Nanobody variants against an ABC transporter domain-containing protein

The target is an ABC transporter domain-containing protein from Pseudomonadota: MALLNFEWLKKGSQKDNEKPLLKIKNLRVRLGTRLVFEDLDLTIYRGDQIKVTGSNGAGKSTLLNAIMGVDPIEHGEIAFNGLDITNHSINERTKLGMSYTMQRKNVFPKLTVEENLQLALGNKGYHLFEQSFPRWSKDIKPEVIVDTLSGGQKQKLAVGMTVCKESLLYLLDEPLAGMSSDAKEDFFNFKRSTVIFIEHK

The starting binder is this nanobody, numbered sequentially along its chain: QVQLVESGGGLVQAGGSLRLSCAASGSDDDDDVMGWYRQAPGKQRELVAAINDDVVTIYADSVKGRFTISRDNAKNTVYLQMNSLKPGDTAVYYCNLYPWAGPDDDEYWGQGTQVTVSS

Predicted complex (target, then binder):
Amino acid sequence: MALLNFEWLKKGSQKDNEKPLLKIKNLRVRLGTRLVFEDLDLTIYRGDQIKVTGSNGAGKSTLLNAIMGVDPIEHGEIAFNGLDITNHSINERTKLGMSYTMQRKNVFPKLTVEENLQLALGNKGYHLFEQSFPRWSKDIKPEVIVDTLSGGQKQKLAVGMTVCKESLLYLLDEPLAGMSSDAKEDFFNFKRSTVIFIEHK
Amino acid sequence: QVQLVESGGGLVQAGGSLRLSCAASGSDDDDDVMGWYRQAPGKQRELVAAINDDVVTIYADSVKGRFTISRDNAKNTVYLQMNSLKPGDTAVYYCNLYPWAGPDDDEYWGQGTQVTVSS
Repeated sequence: MALLNFEWLKKGSQKDNEKPLLKIKNLRVRLGTRLVFEDLDLTIYRGDQIKVTGSNGAGKSTLLNAIMGVDPIEHGEIAFNGLDITNHSINERTKLGMSYTMQRKNVFPKLTVEENLQLALGNKGYHLFEQSFPRWSKDIKPEVIVDTLSGGQKQKLAVGMTVCKESLLYLLDEPLAGMSSDAKEDFFNFKRSTVIFIEHK
Repeated sequence: QVQLVESGGGLVQAGGSLRLSCAASGSDDDDDVMGWYRQAPGKQRELVAAINDDVVTIYADSVKGRFTISRDNAKNTVYLQMNSLKPGDTAVYYCNLYPWAGPDDDEYWGQGTQVTVSS
């Protein structure tokens, strides 16, 4: 059975009486006949930067999907910012301050770059993206239909649509896939609050 | 299975107004984009307007200021208020739902409703 590895790249400030930002207790998730998690516990504090690794099929994306409410859970509890969100919808979790990219579908391919950023970030969305990732924005023109972008360009757009939105927790599924070394550097230099991100190694 | 039921099309004189409705059923993914596309004879289908679940909107340049898209999340229904209609707005109007989560080909279309604007 493959195992997830959780690496705290940065720990936030934790005081004795500070409450967790995210707490998962006894999480059980099944996909079809496959039991992915039997009894997973995880506690995340504000400011934590966590890298999740493991083999394909170890449950990396399933973890993020369960936290976000994309996939159902069989048993367990998920609490976010002190509130039990176990049965909350994706939209309700987003409104509580979660932002995410998924392994699939992270852009609206029939819309332009600017339209995608406007839908994700509001009327100033392209401007926010340009300010946050000036080298990425030069590579990705606002009038282009997203479906015509390369995989790496789509990934930069998807990450930008997520991380440029102010959130309490960012859930990023392989955010660096298809990026050059310079693009990865820009990702790590961008300041954000609390992050769980998946990497394949 | 998601189903989209469109209504409100018809024949109208130039300068007139129409309101299109599209009710979605069978979807419990509330992180989606709904919108309207149109296709005139001999032309490609083009975006008219789109709206996400947070009521953030986009519009094609050709309809800005004349059309308003809105959404009632409780009814899972999207509306297109079309004012100051021009003969160039004549087309079949299609409702679209694109769920954020799901397979890449998981996109839904209505049957289309005819809008005809006479001079």

All structures and binding effects described here are computed predictions, not measurements.

Would changing the binder's N to Y at position 52 and D to Q at position 106 hurt its grip on the target? Yes, predicted binding weakens greatly. In the starting parent, N52 and D106 hydrogen bond to target L119 and K105 respectively. The variant cannot be placed reliably, so its contacts are unknown, and either change could be responsible.

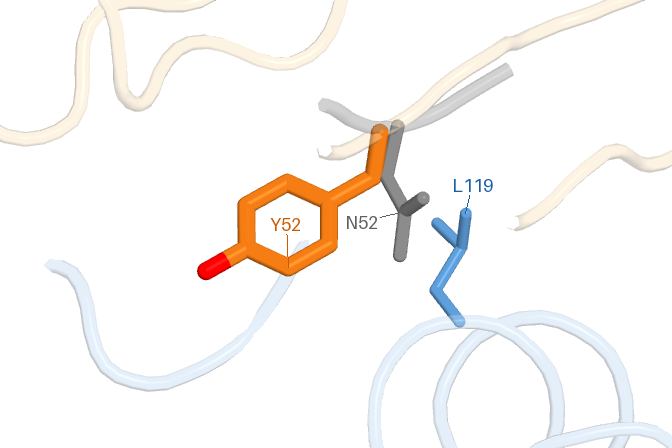
N to Y at binder position 52 beside target L119, with the old side chain gray, the new one orange and the target blue. Throughout, dashed lines are the polar contacts of just the one model drawn; the text follows the consensus of the predictions, so the two can differ.

Does it help or harm to change V to N at position 56, I to V at position 58 and W to Q at position 100? It helps predicted binding, and this variant becomes the parent. Binder N56 still rests against target L119 and adds a hydrogen bond to its backbone, while the smaller V58 lets go of target L111. Binder Q100 trades most of tryptophan's broad packing for a hydrogen bond to the target's K105 backbone, and binder D54 gains a salt bridge with target K165. Amides may suit these accessible backbone groups, though no single change can take the credit.

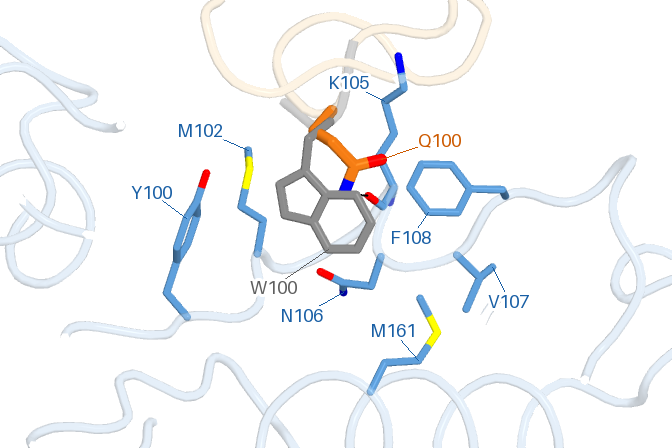
W to Q at binder position 100, with target Y100, K105, F108 and M161.

Do D to E at position 31, V to A at position 33 and D to P at position 106 make the binder stickier? No, it is predicted to be less sticky. Binder positions 31 and 106 lose their hydrogen bonds to target Y100 and K105. Valine at 33 spans target F108 and L119, whereas the shorter alanine reaches only F108.

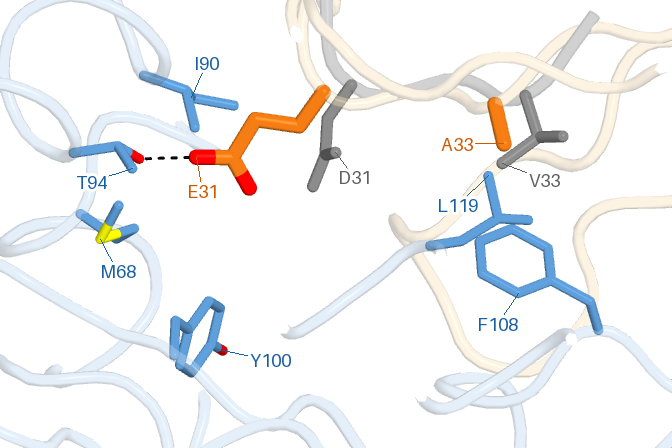
V to A at binder position 33 and D to E at 31, with target Y100, F108 and L119.

Is it true that V to Y at position 33 with I to L at position 51 makes little difference? No, modelled binding deteriorates. Binder Y33 keeps target F108 but loses L119, so extra bulk seems no substitute for valine's fit. Either residue at binder position 51 only grazes target L119.

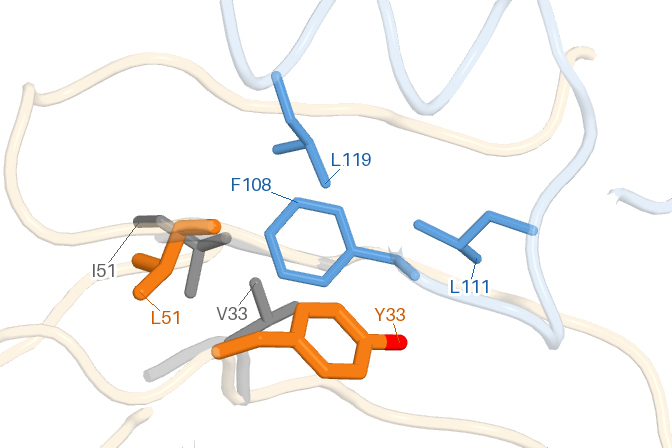
V to Y at binder position 33 and I to L at 51, with target F108, L111 and L119.

What's the verdict on D to E at position 54? Very favorable: predicted binding is much stronger, and this is the new parent. The salt bridge to target K165 persists. Elsewhere, binder D31 gains a salt bridge to target R104, and binder Q100 adds a hydrogen bond to R104 and a backbone-to-backbone bond with target K105. Glutamate's extra carbon may let the binder settle against this target loop while still holding K165.

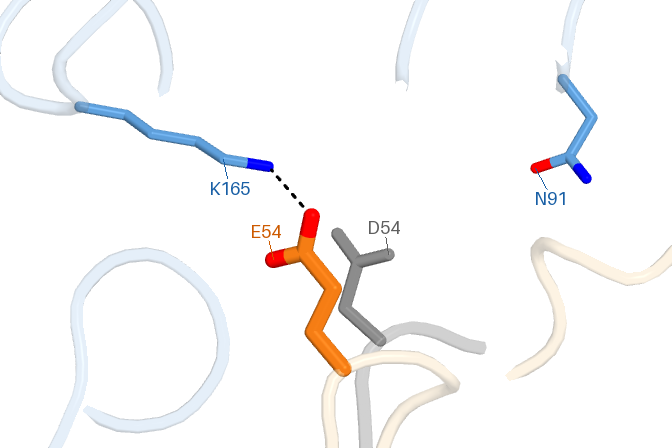
D to E at binder position 54, with target N91 and K165.

After T to V at position 57 and E to P at position 107, does binding go down? Yes, it is predicted to fall sharply, and no dependable bound structure emerges. In the parent, T57 bonds through its backbone to target Q118, and E107 pairs with target K110. Proline removes that charge and restricts the backbone, which may contribute.

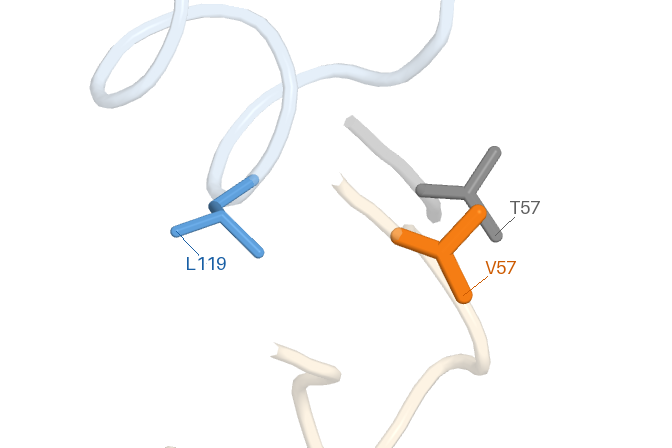
T to V at binder position 57, with target L119.

Would D to S at position 32 hurt the binder's grip? Yes, it is expected to weaken. Neither residue has a lasting target contact, yet binder D31 and Q100 lose their links to target R104, which pairs with binder D104 instead. The effect appears indirect, perhaps through loop shape or charge.

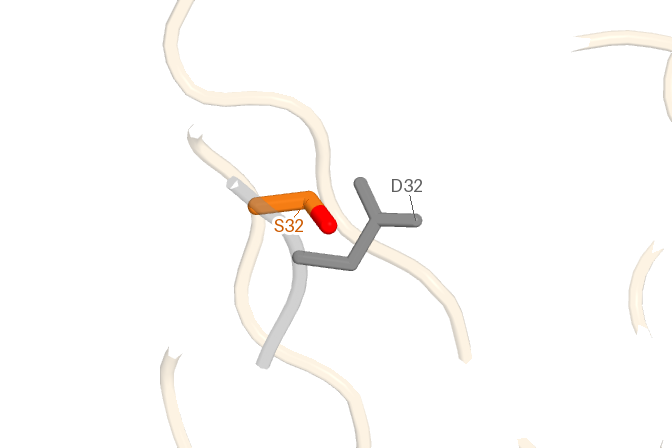
D to S at binder position 32, with no target residue near enough to draw.

Does Y to K at position 98 with D to Y at position 106 help or harm? It harms predicted binding greatly, leaving the binder with no reliable placement. The parent's Y98 lies against target K105, F108 and P109, while its D106 only brushes K105. Replacing a ring with a positive charge beside a target lysine is a plausible cause, though the two changes are not separated.

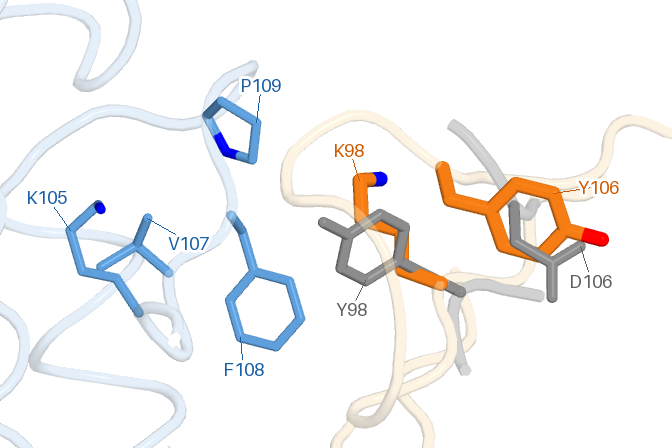
Y to K at binder position 98 and D to Y at 106, with target K105, F108 and P109.

Does G to Q at position 102 make the binder stickier? No, it is predicted to be less sticky. Binder Q102 gains a backbone hydrogen bond to target K105, but binder D31 and Q100 both release target R104, and Q100 loses its backbone pairing with K105. The new bond apparently does not repay those losses.

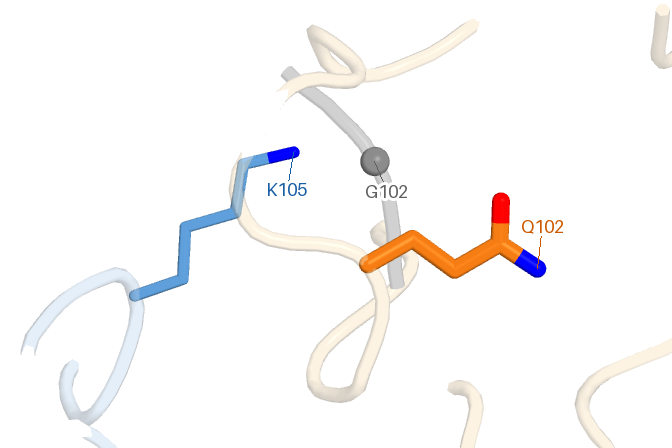
G to Q at binder position 102, with target K105.

Is it true that D to F at position 30 changes binding very little? No, computed binding deteriorates. Binder D30 hydrogen bonds to target N91, whereas phenylalanine's ring only skims it. Binder D31 and Q100 also lose target R104.

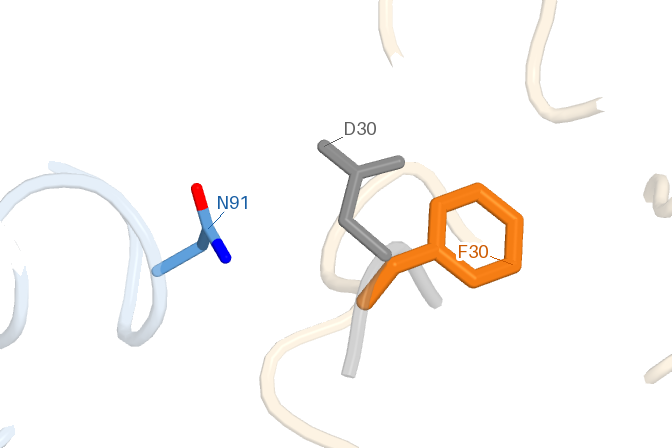
D to F at binder position 30, with target N91.

What's the verdict on N to S at position 52 with Q to F at position 100? Unfavorable: predicted binding is weaker. Binder S52 preserves the bond to the target's L119 backbone. Binder F100 lies against target N106 and F108 but gives up glutamine's bonds to R104 and K105, suggesting that packing alone serves this spot less well.

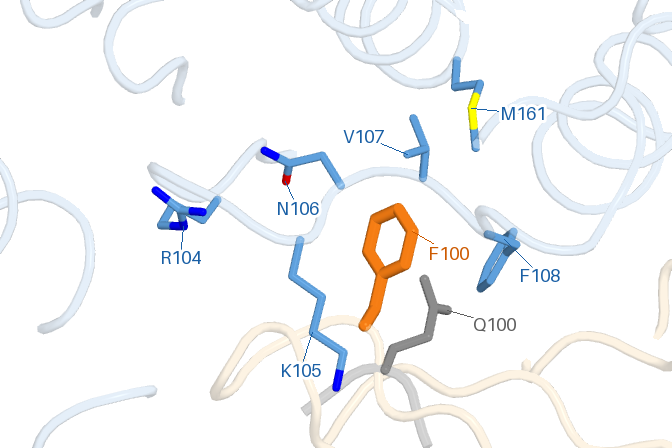
Q to F at binder position 100, with target R104, K105, N106 and F108.

After D to H at position 104, does binding go down? Yes, steeply, in the prediction. Binder H104 turns a faint contact with target K105 into a backbone hydrogen bond, but target R104 leaves binder D31 and Q100 for binder D105. Removing an acid near this basic loop may rearrange the charge pairing.

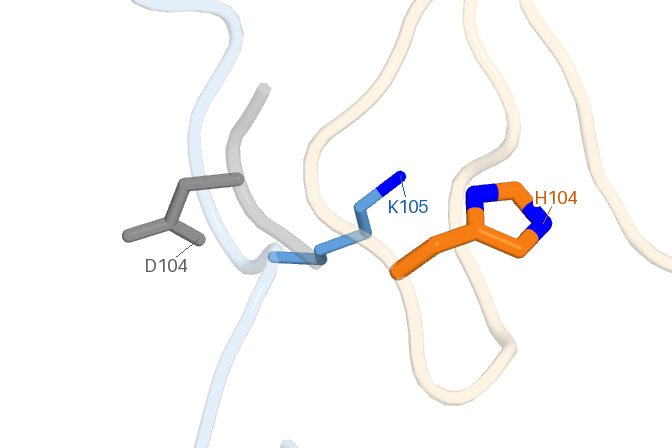
D to H at binder position 104 beside target K105, with the old binder laid onto the new pose.

Would A to H at position 101, G to Q at position 102 and D to G at position 105 hurt the grip? Yes, modelled binding weakens. Binder H101 reaches target I90 and M102, Q102 bonds to target K105, and G105 just brushes that lysine. Despite these additions, binder D31 and Q100 again lose target R104.

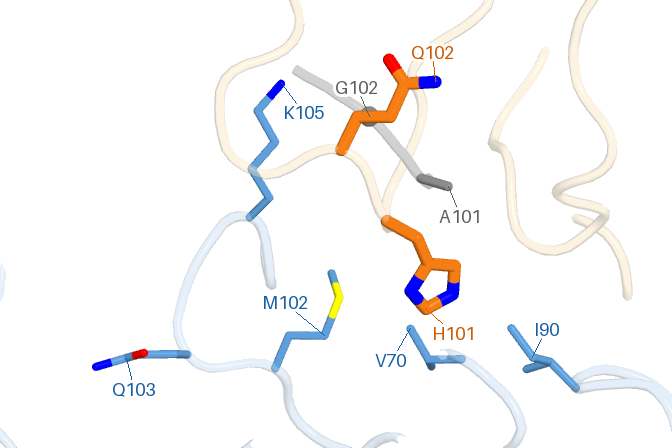
A to H at binder position 101 and G to Q at 102, with target I90, M102 and K105.

Does Y to E at position 98 with Q to E at position 100 help or harm? It harms predicted binding greatly. Both glutamates keep only target F108, losing the ring's packing on target K105 and P109 and the glutamine's hydrogen bonds. Negative charge alone seems insufficient for this basic loop.

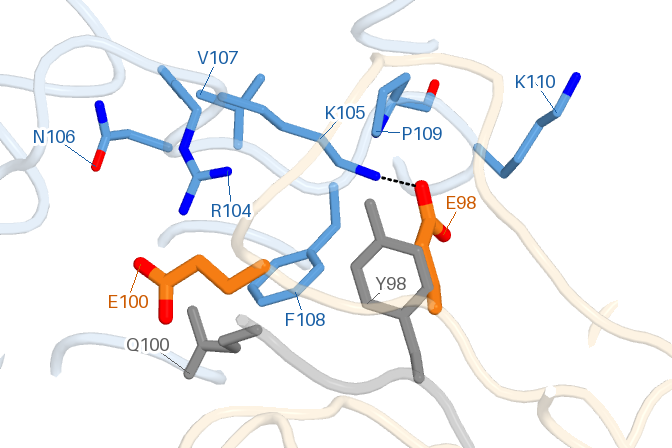
Y to E at binder position 98 and Q to E at 100, with target R104, K105, F108 and P109.

Do D to Q at position 31 and N to L at position 52 make the binder stickier? No, it is predicted to be much less sticky. Neutral binder Q31 rests on target I90 instead of pairing with R104, and binder L52 touches target L119 without bonding to its backbone. Binder E54 also loses its salt bridge, and N56 its hydrogen bond.

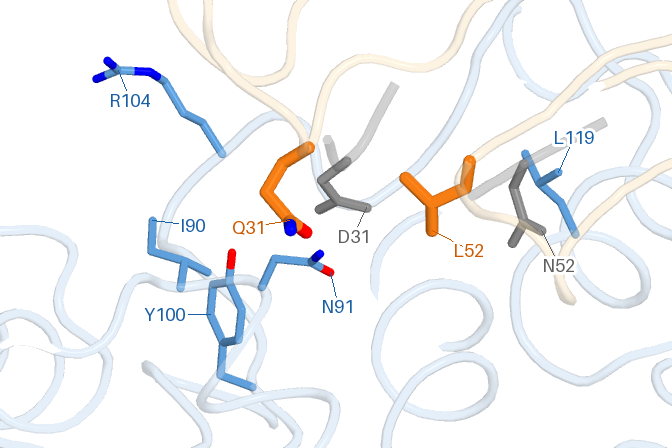
D to Q at binder position 31 and N to L at 52, with target I90, R104 and L119.

Is it true that Y to F at position 98 with G to Q at position 102 makes little difference? No, predicted binding improves, and this variant becomes the parent. Binder F98 keeps tyrosine's packing partners, while Q102 only grazes target K105. Binder P103 now lies against target Q103 and R104, and backbone bonding to K105 shifts from binder P99 and P103 to D105. Since Q102 alone is unfavorable, removing the ring's hydroxyl appears to help, at least alongside it.

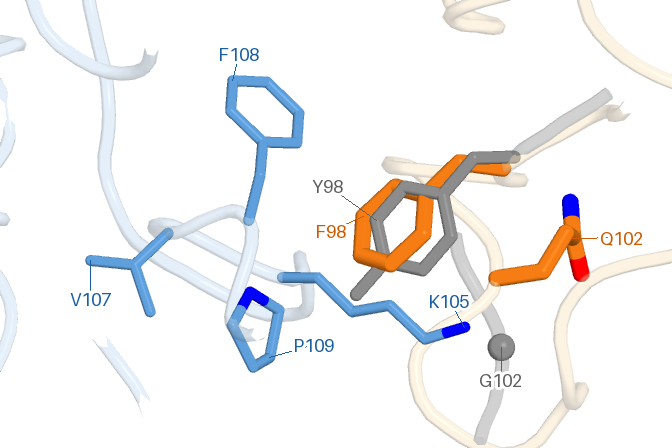
Y to F at binder position 98 and G to Q at 102, with target K105, F108 and P109.

What's the verdict on V to I at position 33? Very unfavorable: predicted binding is much weaker. Binder I33 keeps target F108 but loses L119, as alanine and tyrosine do, suggesting a close fit for valine. Binder D31 also loses target R104, and binder Q100 its bonds to target K105.

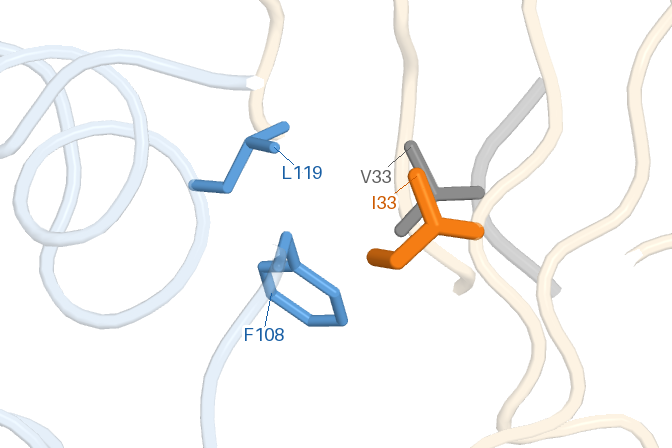
V to I at binder position 33, with target F108 and L119.

The best design carries E54, N56, V58, F98, Q100 and Q102, has a confidently modelled interface, and is predicted to bind far better than the start: QVQLVESGGGLVQAGGSLRLSCAASGSDDDDDVMGWYRQAPGKQRELVAAINDEVNTVYADSVKGRFTISRDNAKNTVYLQMNSLKPGDTAVYYCNLFPQAQPDDDEYWGQGTQVTVSS

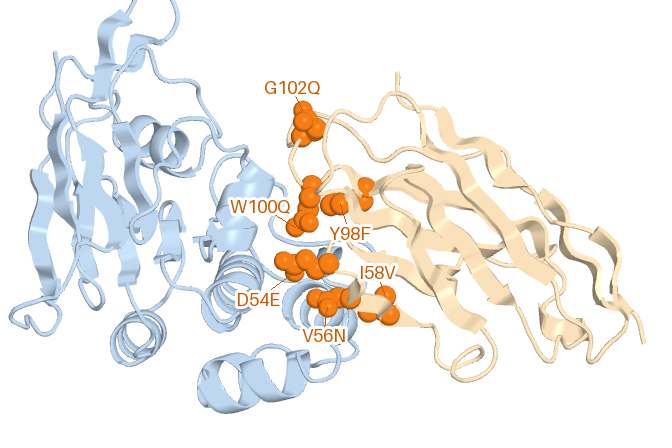
The final complex, with the target pale blue, the binder pale orange and side chains that differ from the start as orange spheres.

What does this target want from a binder? The predictions favor acids at binder D31, E54 and E107, facing target R104, K165 and K110 respectively. They favor valine at binder position 33 across target F108 and L119, and an aromatic ring at 98 against target K105, F108 and P109. Hydrogen bonding side chains suit binder positions 52 and 56, beside the target's L119 backbone, and glutamine suits 100, where it holds target R104 and K105.

The predictions disfavor resizing binder V33, removing the acids at 30, 32 or 104, and variants with a charge at 98. Above all, they favor preserving the links from binder D31 and Q100 to target R104 over adding new contacts nearby.